# A nanobody interface with a bacterial DUF5615 protein

The target was a bacterial DUF5615 domain-containing protein. Its binding site spanned helices and a connecting loop, with acidic side chains lying beside a hydrophobic patch.

Target sequence: MPPKLHLNEHLSPRLAGQLRQYGFDVTSTVEMNMIAVADDEQFAFAVSEQRAIVTINFSDFVALHQGYLADGQGHWGIILSTEESTATLRRRLLRLLNTLSGDNLKNQIRWLNEFK

Starting nanobody: EVQLVESGGGLVQPGGSLRLSCAASGFTFSSHSMYWVRQAPGKGLEWVATISRDGSKTYYVDSVKGRFTISRDNAKKSLYLQMNSLRAEDTAVYYCARITLKFFRTGGIVIPDYYRGQGTLVTVSS

Backbone model:
């Protein structure tokens, strides 16, 4: 099963729609009107839906990863990226989605540049 | 039980300043992001500002950026909103809020549910 994704607010909602056109299950903070919701609560939402979070904001989500593991909680993955064009993000995310399962991402932090 | 008590509202002239305070009890304050929301007369609830658990990240609605500053003191279990350069359109009841983690999904939009206090009235008038 390919991973389910949740795109953080710095990622274009157009990207989420494009990934869905390829048949993947993708939600977006911007599409869902969740920009006002803090990163920790967005992460809790993603975990509740068994989604990996895709984000450019490294420090906040690395801290959340460490906290979840220290508390014995699980999560469904964090995919970190540098700032890139929508076309580049789409290409790399499609490679990731075609390569990894949701189980491969469980409790993991992965760099999207692994899929250049 | 979650309790949030806002104070510091009042009547000010356009261009003036106010500092709102919120005393929190009934939950581990330092473990939760906190929010200011407001309700103008005859309008729905509007998000104003968010602050992360440790205070390191802040977010604002565009209409208040550069004028309002959210802050917190976890030792005092207190949340603050410094409001500068106030305008007539800032007139509202201001609420200190915490998300309940209930998210109402309708048509792909998520609406957070808030614990909030009774609010404090801010009136900006010449």

All structures and outcomes described here were computed rather than measured. Numbering is sequential along each chain, not by an antibody scheme, and residues belong to the binder unless assigned to the target. Each variant was compared with the parent sequence, the best design up to that point.

Initially, Ser33 and Tyr35 of CDR1 hydrogen-bonded to target Asp40 and Glu41, respectively, while Trp47 and Thr50 met target Ala36. CDR3 reached across target Met32, Met34, Val37 and Phe45.

## CDR3 and the hydrophobic patch

The variant with proline in place of Ile99, arginine in place of Ile109 and leucine in place of Pro112 behaved as an improved binder in the prediction, and became the parent sequence. Arg109 packed against target Met32 and Asn33, and Leu112 against target Val37, where their predecessors had made only glancing contact. Pro99 kept target Glu41 but gave up target Val37. Closer packing may have helped, although no replacement was isolated.

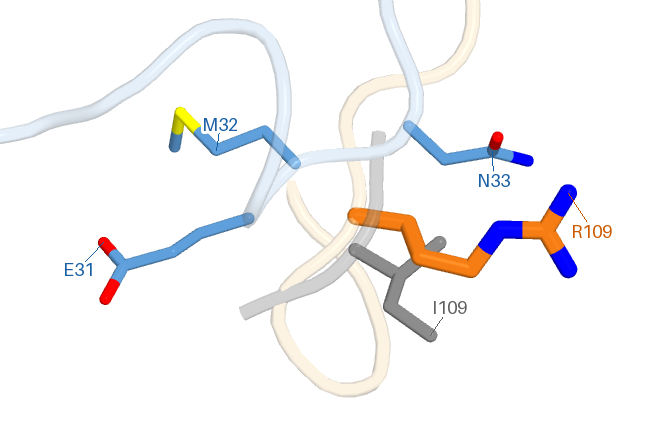
Arginine (orange) in place of Ile109 (gray), with target Glu31, Met32 and Asn33 (blue). Here and below, any dashes link polar atoms that lie close in one sampled model; the discussion ignores those that don't recur across predictions.

A variant with valine in place of Phe103, lysine in place of Arg105, aspartate in place of Gly108 and asparagine in place of Arg109 was predicted to lose much affinity. It could not be placed reliably. Phe103 had covered target Ala44 and Phe45, a surface that valine may be too short to reach.

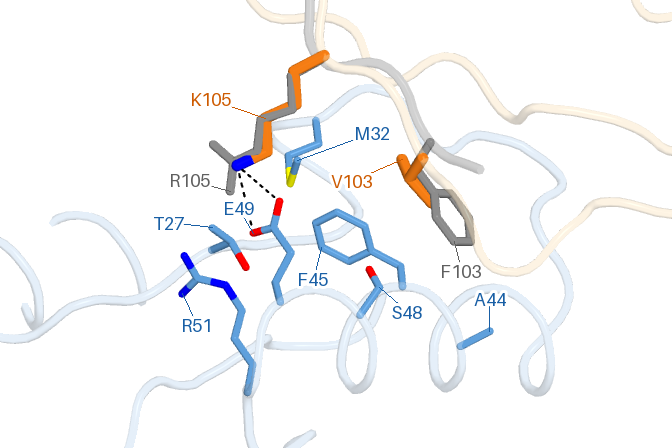
Lysine in place of Arg105 and valine in place of Phe103, with target Met32, Phe45 and Glu49.

Should the binder carry asparagine in place of Lys57, valine in place of Phe103 and leucine in place of Arg105, its affinity was expected to fall sharply. The pose was uncertain. Besides the aromatic ring, these replacements removed the charges that had paired Lys57 with target Asp39 and Asp60, and Arg105 with target Glu49.

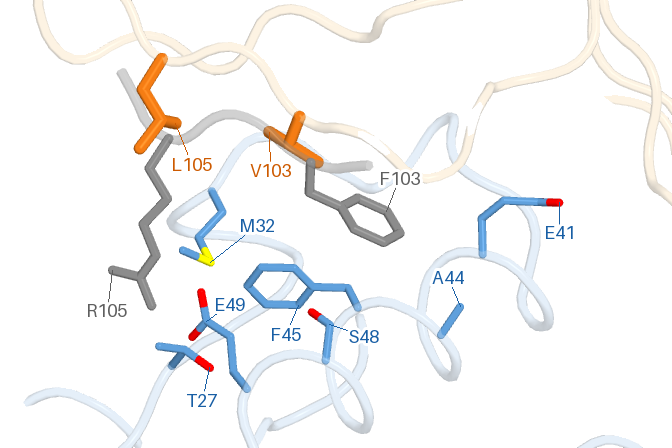
Valine in place of Phe103 and leucine in place of Arg105, overlaid on the parent pose with target Phe45 and Glu49.

With isoleucine in place of Arg105 and asparagine in place of Leu112, predicted binding was greatly reduced. No dependable complex emerged, but isoleucine cannot form a salt bridge with target Glu49, and polar asparagine probably suited target Val37 less well than leucine.

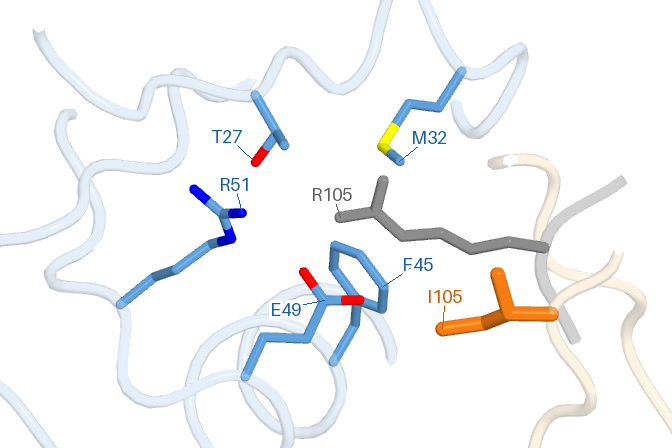
Isoleucine in place of Arg105, overlaid on the parent pose with target Met32, Glu49 and Arg51.

## Around target Asp40, Glu41 and Asn33

Asparagine in place of Ser31 and lysine in place of Pro99 gave a severely compromised binder in the prediction. Its orientation was unresolved. Ser31 had only grazed target Asp40, whereas Pro99 had rested against target Glu41, where lysine may have lacked room despite its complementary charge.

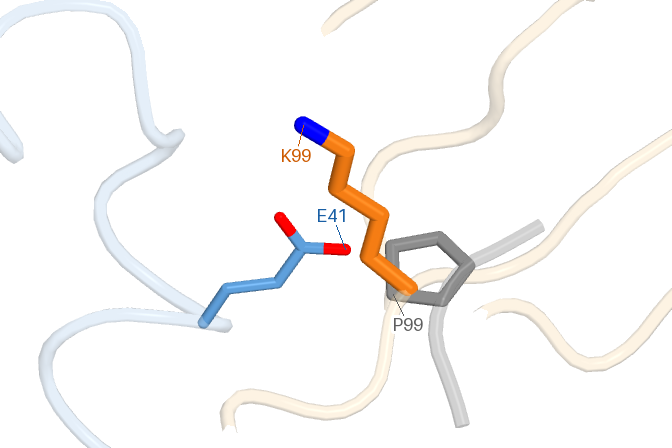
Lysine in place of Pro99, with target Glu41.

The variant with leucine in place of Pro99, valine in place of Ile111 and proline in place of Leu112 was predicted to lose affinity. Leu99 still met target Glu41, and position 111 made no lasting contact either way. Pro112 largely withdrew from target Val37, a plausible cause, although Ser33 also lost hydrogen bonds and Lys57 a salt bridge.

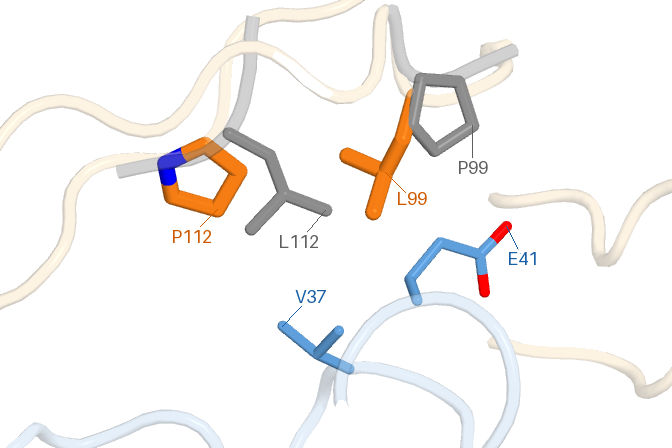
Leucine in place of Pro99 and proline in place of Leu112, with target Val37 and Glu41.

When the binder carried serine in place of Asp54 and phenylalanine in place of Arg109, its computed affinity fell steeply. No trustworthy pose was obtained. Asp54 had lacked a steady partner and Arg109 had lain against target Met32 and Asn33, which did not explain so large a loss.

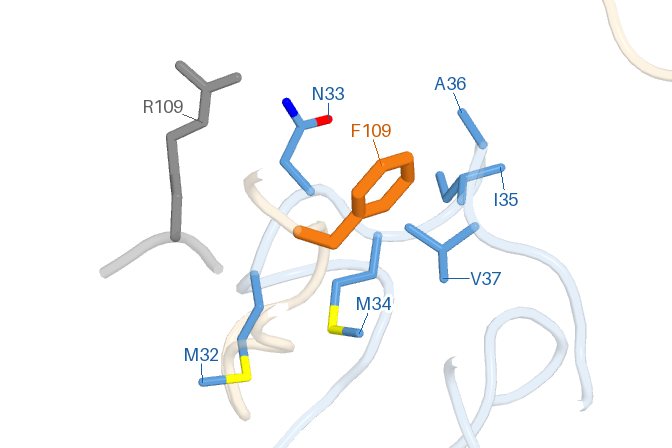
Phenylalanine in place of Arg109, overlaid on the parent pose with target Met32 and Asn33.

With lysine in place of Ser33, glutamine in place of Arg53 and phenylalanine in place of Arg109, modelled binding was much reduced. The geometry was uncertain. Ser33 had hydrogen-bonded to target Asp40 and Glu41, with Arg53 leaning on the former, and a long lysine may have crowded this arrangement.

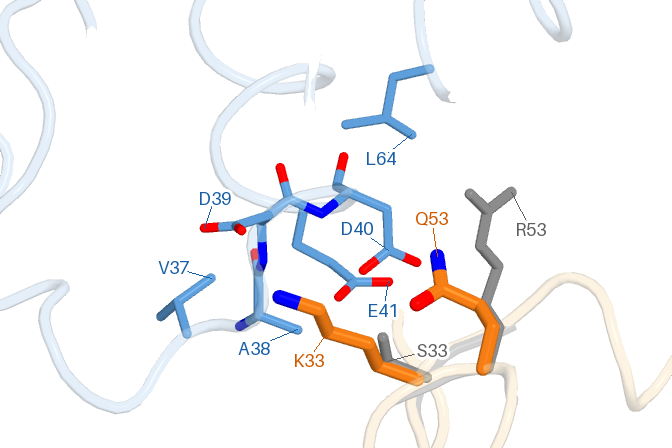
Lysine in place of Ser33 and glutamine in place of Arg53, overlaid on the parent pose with target Asp40 and Glu41.

Serine in place of Asp54 and isoleucine in place of Thr106 yielded a binder predicted to be improved, and both were carried forward. Neither position touched the target consistently before or after, and Ser33 lost its hydrogen bond to target Glu41, so the contacts left the gain unexplained.

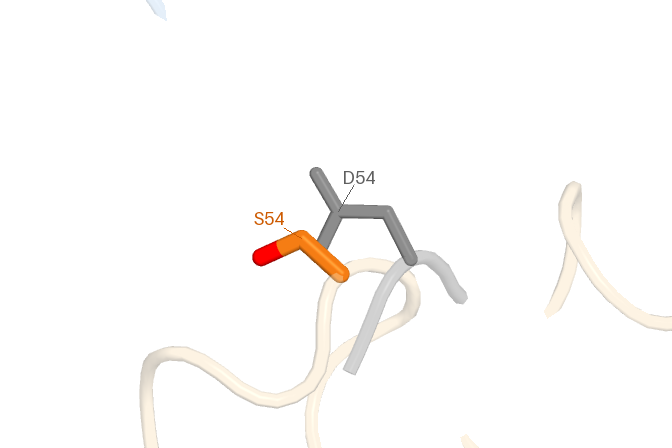
Serine in place of Asp54, with no target residue close enough to be drawn.

The variant with serine in place of Pro99, tyrosine in place of Phe103, phenylalanine in place of Arg109 and histidine in place of Ile111 was predicted to gain affinity, and became the parent sequence. Ser99 and Tyr103 each formed a hydrogen bond to target Glu41, and the tyrosine extended the ring's packing from target Ala44 and Phe45 to target Glu41 and Ser48. Phe109 lay on target Met32 and Asn33, while position 111 remained without a steady partner. Hydroxyl donors suit a carboxylate, and may have outweighed the loss of a Tyr35 hydrogen bond and an Arg53 salt bridge. Phenylalanine at 109, present in two earlier losses, was evidently tolerated here.

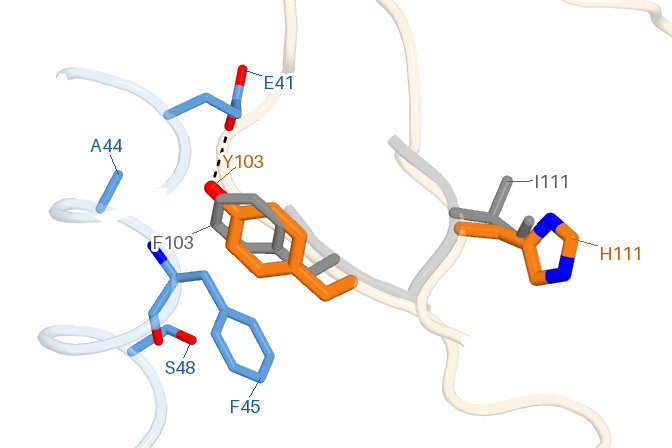
Tyrosine in place of Phe103 and histidine in place of Ile111, with target Glu41, Ala44, Phe45 and Ser48.

## CDR2 and the target loop

Should the binder carry valine in place of both Ser52 and Tyr59, and lysine in place of Ser99, its affinity was expected to drop markedly. It could not be positioned with confidence. Ser52 had merely brushed target Ala38, so the likelier costs were the packing of Tyr59 on target Ala36 and Val37 and the short hydrogen-bonding side chain at 99.

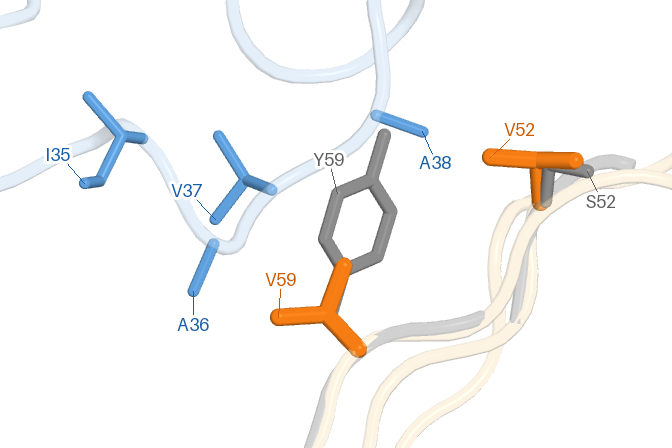
Valine in place of Tyr59 and Ser52, overlaid on the parent pose with target Ala36, Val37 and Ala38.

With isoleucine in place of Thr50, lysine in place of Arg53 and methionine in place of Phe109, predicted binding was far weaker. The pose was unreliable, but isoleucine lacks the hydroxyl with which Thr50 had bonded to the backbone of target Ala36. Packing on target Asp40, Met32 and Asn33 may also have suffered.

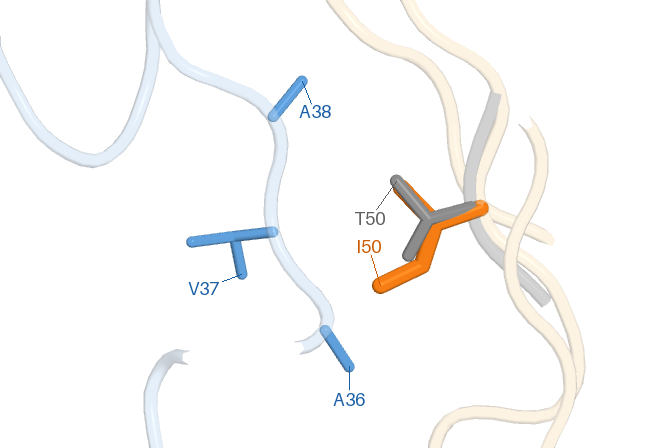
Isoleucine in place of Thr50, overlaid on the parent pose with target Ala36, Val37 and Ala38.

## Contacts along the target helices

Asparagine in place of Lys57, phenylalanine in place of Tyr103 and tryptophan in place of Arg105 produced a heavily compromised binder in the model. Asn57 traded salt bridges to target Asp39 and Asp60 for a hydrogen bond to the latter. Phe103 no longer bonded to target Glu41, and Trp105 covered target Met32 and Phe45 without pairing with target Glu49. Added packing apparently did not compensate for the lost polar contacts.

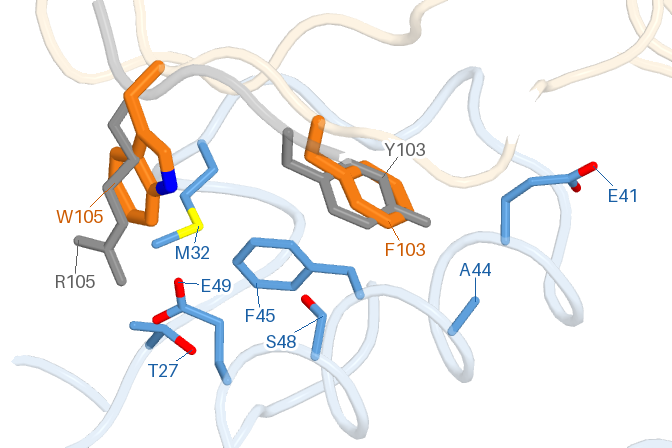
Phenylalanine in place of Tyr103 and tryptophan in place of Arg105, with target Met32, Glu41, Phe45 and Glu49.

The variant with lysine in place of both Tyr35 and Gly108 was predicted to lose affinity. Lys35 exchanged the tyrosine's hydrogen bond to target Glu41 for a salt bridge and reached the backbone of target Ala36, while position 108 stayed peripheral. Ser99 and Tyr103, however, lost their bonds to target Glu41, suggesting that the new charge displaced existing donors.

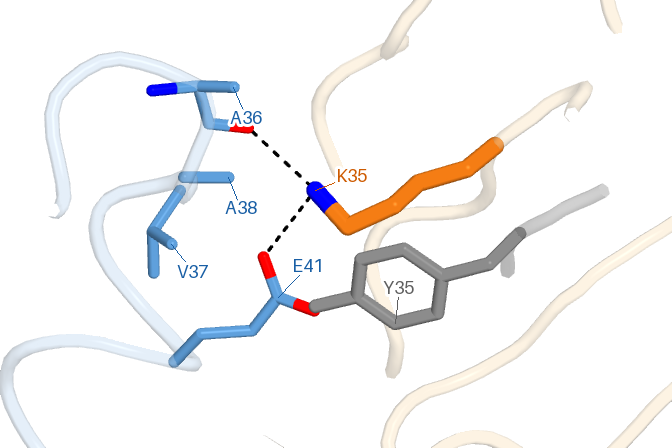
Lysine in place of Tyr35, with target Ala36 and Glu41.

When the binder carried histidine in place of Ser33, tyrosine in place of Arg105 and serine in place of Leu112, its computed affinity fell greatly. No reliable arrangement was found. The replacements plausibly crowded target Asp40, removed the salt bridge to target Glu49 and uncovered target Val37, respectively.

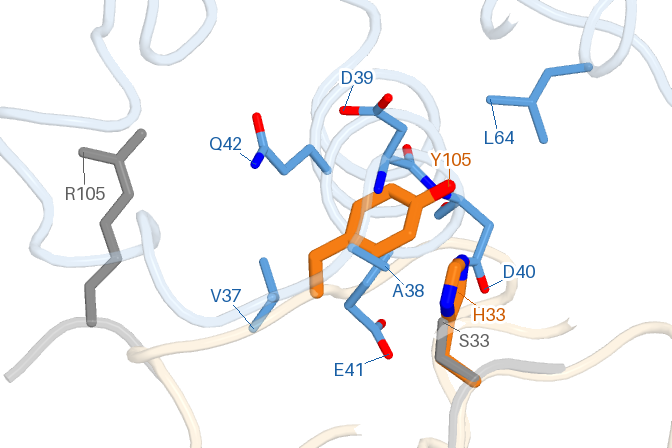
Tyrosine in place of Arg105 and histidine in place of Ser33, overlaid on the parent pose with target Asp40 and Glu41.

With tyrosine in place of both Arg53 and Val110, and glutamine in place of Phe109, modelled binding was sharply reduced. The complex was poorly defined. Val110 had nestled among target Met32, Met34 and Phe45, sharing a backbone hydrogen bond with the first, and tyrosine may have been too bulky there. The other replacements could have disturbed packing on target Asp40 and Asn33.

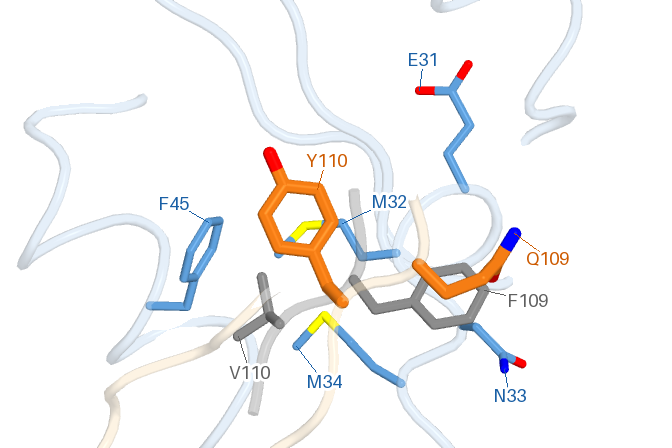
Tyrosine in place of Val110 and glutamine in place of Phe109, with target Met32, Asn33, Met34 and Phe45.

Phenylalanine in place of Tyr35, aspartate in place of Thr50, proline in place of Ser99 and tyrosine in place of Phe109 gave a binder predicted to be severely compromised. Its placement was uncertain. Position 109 stayed aromatic, but the hydroxyls facing target Glu41 and the backbone of target Ala36 were removed at the other positions, and the acidic surface may have repelled Asp50.

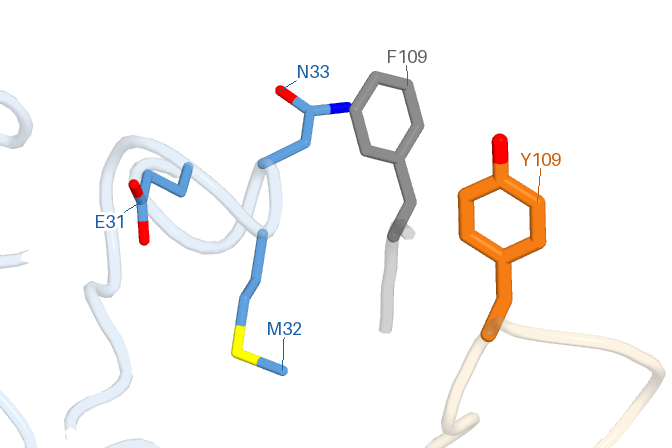
Tyrosine in place of Phe109, overlaid on the parent pose with target Glu31, Met32 and Asn33.

## The interface as a whole

The best design carried Ser54, Ser99, Tyr103, Ile106, Phe109, His111 and Leu112. It had a confidently modelled interface and was predicted to bind far better than the starting nanobody.

Final sequence: EVQLVESGGGLVQPGGSLRLSCAASGFTFSSHSMYWVRQAPGKGLEWVATISRSGSKTYYVDSVKGRFTISRDNAKKSLYLQMNSLRAEDTAVYYCARSTLKYFRIGGFVHLDYYRGQGTLVTVSS

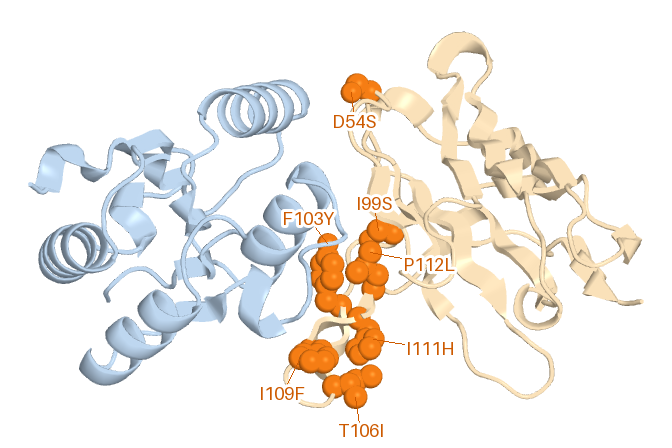
The final complex, with the target pale blue, the binder pale orange and side chains that differ from the start as orange spheres.

The predictions favored hydroxyl-bearing side chains at the acidic center: Ser33 for target Asp40, and Tyr35, Ser99 and Tyr103 for target Glu41, with Thr50 bonding to the adjacent target backbone. On the flanks, they favored positive charges, Lys57 for target Asp39 and Asp60 and Arg105 for target Glu49. Aromatic or aliphatic groups covered the remainder, with Trp47, Tyr59 and Leu112 over target Ala36 and Val37, and Tyr103, Phe109 and the compact Val110 across the patch around target Met32 and Phe45.

They disfavored variants with lysine at 35 or 99, bulk at 33 or 110, valine at 103, a smaller or polar residue at 112, or the loss of Thr50, Lys57 or Arg105. Because replacements always came in groups, these preferences remain inferences about individual positions.